The target is 2-amino-4-hydroxy-6-hydroxymethyldihydropteridine pyrophosphokinase from Verrucomicrobiae.

Target sequence: MTTYLALGSNLGDRLENLREARRRLQRLAQSEIASAALYETDPVDCPAGSPPFLNTVVAFETGLAPLALLRETQQIESDLGRAAREARAVNAPRPVDLDLLVCGDQVQDSAELTLPHPRLHERRFVLAPLRDLAPALVPPTHANPVSILLEICPSPETPPVRIAEQW

Starting antibody Fv, numbered sequentially along each chain: VH: QVQLQESGPGLVKPSETLSLTCSVSGGSIIGYEWTWIRQPPGKGLEWVGYILSSGKANYNPSLKSRITISVAPSKNHFSLELTSMTAADTAVYYCARLPTPYEDDRGYWGQGTLVTVSS VL: DIVMTQSPVSLPVTPGEPASISCNSSQSLLYRDGNNYLDWYLQKPGQSPKLMIYLASKRAFGVPDRFSGSGSGTDFTLKISRVEAEDVGVYYCMQGVRRPVTFGPGTRVDIK

All structures and binding outcomes here are predictions, with no measured affinities behind them.

The first design combines heavy P99L with light D33N, and predicted binding is reduced. Leucine, like proline, only grazes target A48 and G49, and light position 33 has no steady contact either way. Target R14 gains polar partners while heavy E33 stops packing on target G49, but neither mutation can be singled out. The starting sequence remains the incumbent.

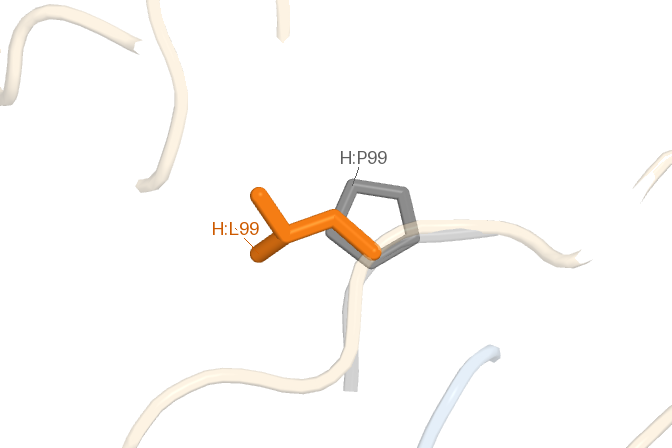
Heavy P99L, with the old binder overlaid on the new pose, shows the old side chain in gray and the new in orange; target residues, blue in other close-ups, are too distant to draw. Each close-up shows one of several predicted models, with close polar atoms joined by dashes; the text counts only contacts that most of the models share.

With heavy Y32W, the modelled interface improves. The CDR-H1 tyrosine hardly reaches target P52, whereas tryptophan packs against target G12, D13 and P51, and heavy I30 settles onto target L15 and L54. The larger ring probably covers loop surface that tyrosine leaves open. This design becomes the incumbent.

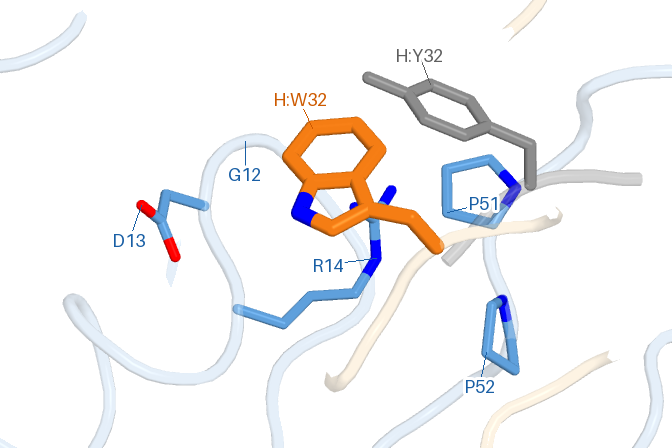
Heavy Y32W is shown with target G12, D13, R14, P51 and P52.

Heavy S53L, in CDR-H2, makes predicted affinity fall sharply. Leucine packs on target I163, which serine only brushes, but heavy I30 loses target L54 and heavy E33 loses its packing on target G49. The new hydrophobic contact may come at the expense of CDR-H1's fit.

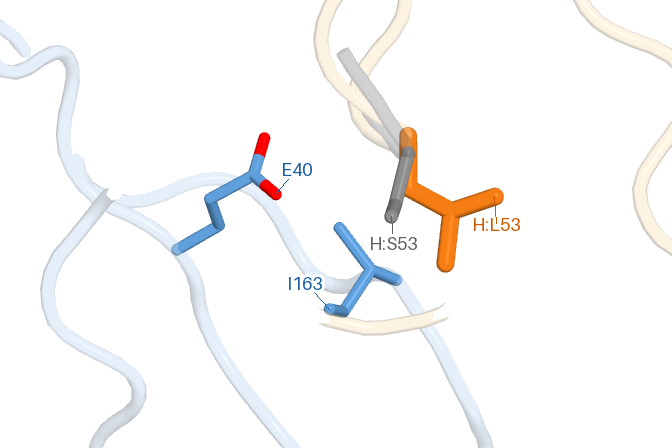
Heavy S53L appears beside target E40 and I163.

Next comes light Y31K, and predicted affinity rises. The CDR-L1 tyrosine hydrogen-bonds to the backbone of target D45 and packs on P47, while lysine only skims D45. A positive charge may suit that acidic neighbor, and heavy P101 regains target G49 and S50, but the local contacts do not explain the gain. K31 joins the incumbent.

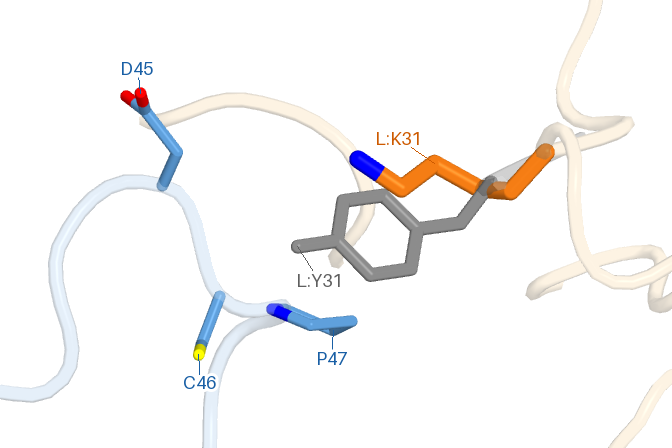
Light Y31K is drawn with target D45, C46 and P47.

Pairing heavy L52E with light R99S greatly reduces predicted binding. In the incumbent, the leucine packs on target P52 and the arginine hydrogen-bonds to the backbone of target C46. The mutant has no reliable pose to inspect. Adding a negative charge and removing a positive one near target E40 and D42 is plausibly unfavorable, though the two effects cannot be separated.

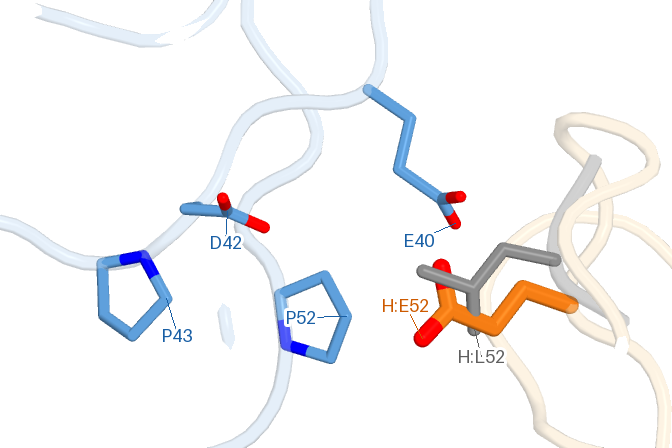
Heavy L52E is shown with target E40, D42, P43 and P52.

With heavy S53R, the modelled interface deteriorates. Arginine replaces serine's glancing contacts with packing on target I163 and a hydrogen bond to its backbone, and heavy E103 gains a salt bridge to target R88. These apparent gains leave the decline unexplained, and the incumbent stands.

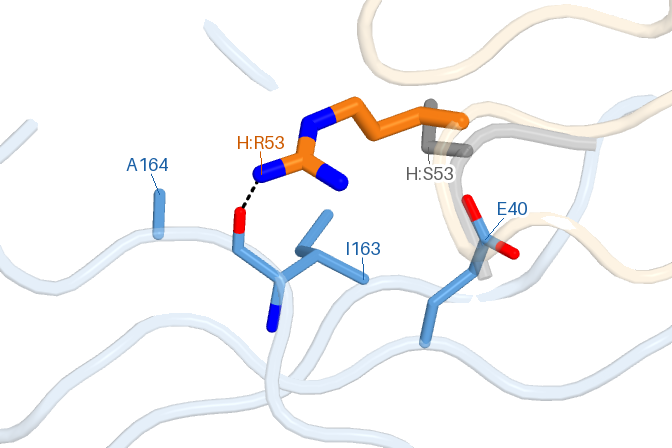
Heavy S53R lies near target E40, I163 and A164.

Heavy L98Y, in CDR-H3, lowers predicted affinity. Tyrosine packs on target A48 and G49, which leucine scarcely touches. However, heavy W32 loses target P51, heavy P101 loses target G49, and heavy K56 loses its salt bridge to target D42. Pressing on this loop seems to disturb contacts around it.

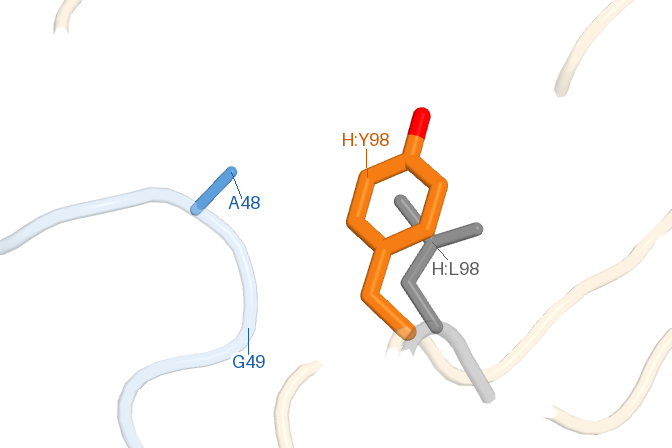
Heavy L98Y faces target A48 and G49.

For heavy E33T/S53I, predicted binding is essentially unchanged. Threonine preserves glutamate's contacts with target G49 and adds a hydrogen bond to the S50 backbone, while isoleucine packs on target I163. Heavy W32 and P101 lose packing on target G49 to P51, so gains and losses may cancel. Neither mutation is kept.

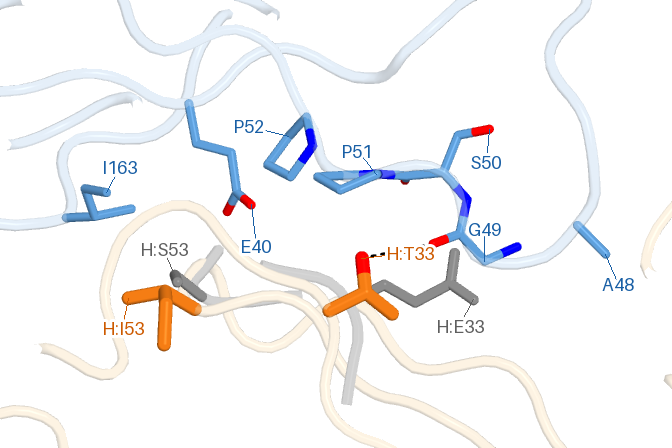
Heavy E33T/S53I is shown with target E40, I163 and the stretch from A48 to P52.

Predicted affinity falls with heavy S28G plus light V101I. Glycine gives up serine's faint contact with target L15, and isoleucine packs on target A48, which valine only grazes. Heavy W32 again loses target P51. Either mutation could be responsible.

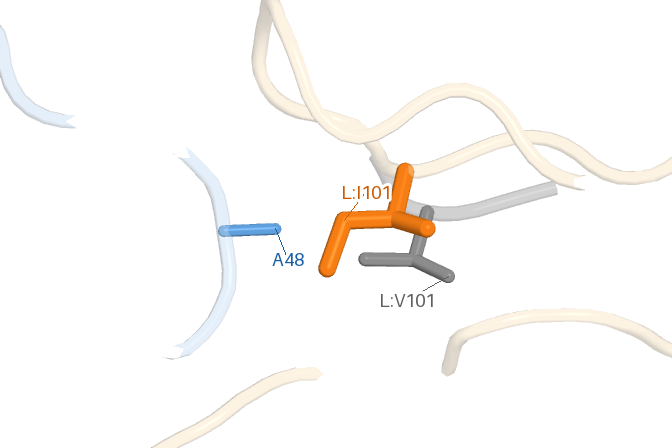
Light V101I appears next to target A48.

Heavy S28P causes a steep drop in predicted affinity. Proline has no steady contact where serine brushes target L15, and nearby heavy I30 loses its packing on L15. Since both designs that replace S28 fare worse, serine may help shape CDR-H1.

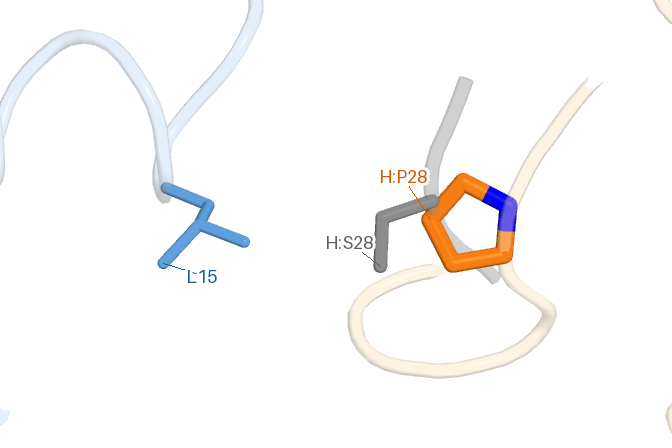
Heavy S28P is drawn with target L15.

When heavy S54H is introduced, predicted binding is reduced. Serine hydrogen-bonds to target E40 through both backbone and side chain, and packs on target V161. Histidine reaches further, adding target D42 and I163, but the backbone bond disappears and heavy K56 stops packing on D42. A small residue probably lets CDR-H2 sit properly against this strand.

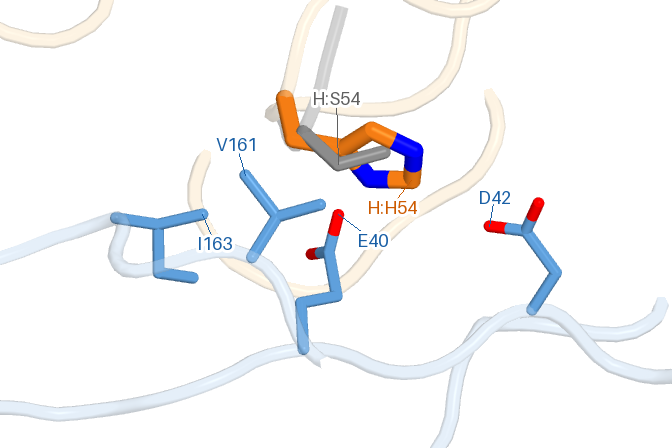
Heavy S54H sits among target E40, D42, V161 and I163.

With heavy P101L, the modelled interface deteriorates badly. The CDR-H3 proline packs on target P47, G49 and S50, whereas leucine abandons them and just brushes target L11. Heavy I30 and W32 lose contacts too. The compact, rigid ring likely both fits the target loop and holds CDR-H3 in shape.

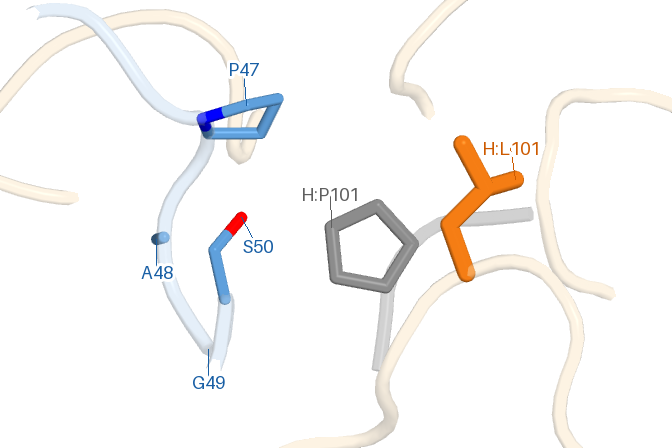
Heavy P101L is shown with target P47, A48, G49 and S50.

Heavy L98I also lowers predicted affinity. Isoleucine turns leucine's light touch on target A48 and G49 into packing, with no evident loss elsewhere. It is no larger than leucine, so bulk alone cannot explain both results at this position; shape may matter more.

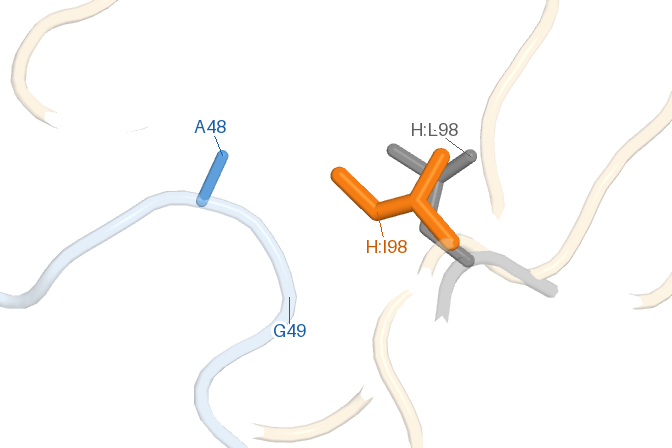
Heavy L98I is drawn beside target A48 and G49.

Light P100N improves predicted binding. Neither residue at this CDR-L3 position touches the target steadily. Yet light R98 gains a backbone-to-backbone hydrogen bond with target A48, and light K31 now bonds to the target D45 backbone and packs on P47, although light R99 loses its bond to target C46. Removing proline may free the loop to settle differently. This is the new incumbent.

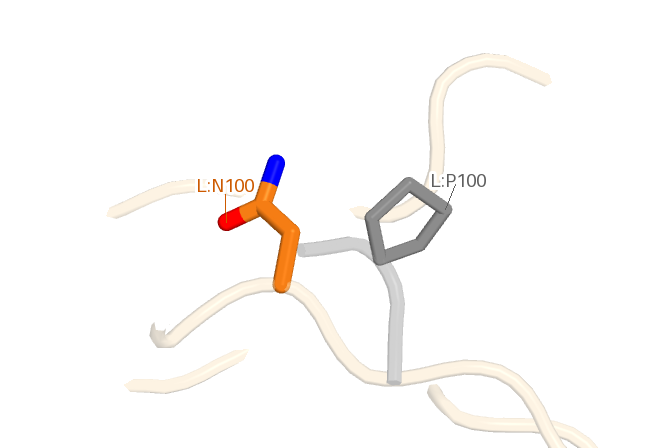
Light P100N has no target residue close enough to draw.

With heavy S53R/Y102D, predicted affinity rises. Arginine again packs on target I163 and bonds to its backbone. Aspartate has no steady contact, where tyrosine grazes target P47, and heavy L52 gains packing on target E40 and P52. S53R alone was unfavorable before light P100N arrived, so the benefit could depend on Y102D, on that background, or both. The pair is carried forward.

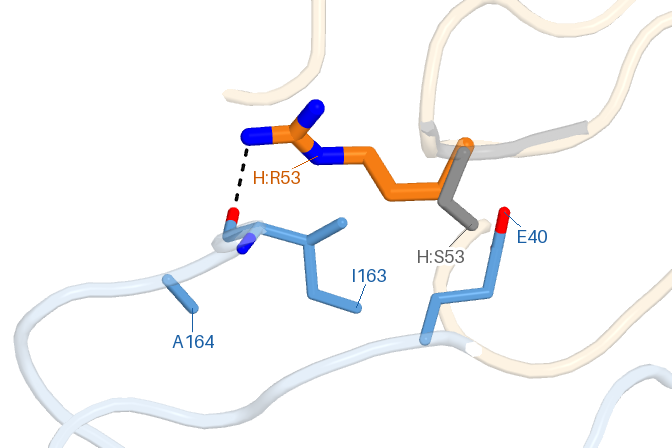
Heavy S53R is shown with target E40, I163 and A164.

The best design overall carries heavy Y32W/S53R/Y102D and light Y31K/P100N. Its predicted binding is far better than at the start, and its interface is modelled with confidence.

Its sequence: VH: QVQLQESGPGLVKPSETLSLTCSVSGGSIIGWEWTWIRQPPGKGLEWVGYILRSGKANYNPSLKSRITISVAPSKNHFSLELTSMTAADTAVYYCARLPTPDEDDRGYWGQGTLVTVSS VL: DIVMTQSPVSLPVTPGEPASISCNSSQSLLKRDGNNYLDWYLQKPGQSPKLMIYLASKRAFGVPDRFSGSGSGTDFTLKISRVEAEDVGVYYCMQGVRRNVTFGPGTRVDIK

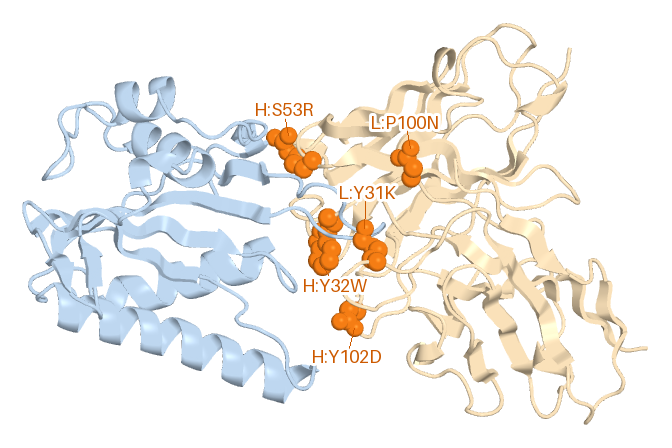
The whole final complex has the target in pale blue, the binder in pale orange and the mutated side chains as orange spheres.

The predictions favor a binder that cradles the target's D42 to P52 loop. That means a broad aromatic at heavy 32 against target P51, proline at heavy 101 against target P47, G49 and S50, and hydrogen bonds to the loop's backbone from heavy 33 and light 31, 96, 98 and 99. Positive side chains at heavy 56 and light 31, 98 and 99 complement target D42 and D45. Hydrophobic heavy I30 covers target L15 and L54, heavy L52 covers target P52, and a small polar residue at heavy 54 meets target E40.

The models also favor keeping heavy S28 and L98, and replacing light P100 with asparagine. They disfavor a bulky histidine at heavy 54 and a shift toward negative charge near the target's acidic residues. Larger side chains at heavy 53 depend on context, and extra packing on target A48, G49 or I163 is not enough by itself to raise predicted affinity.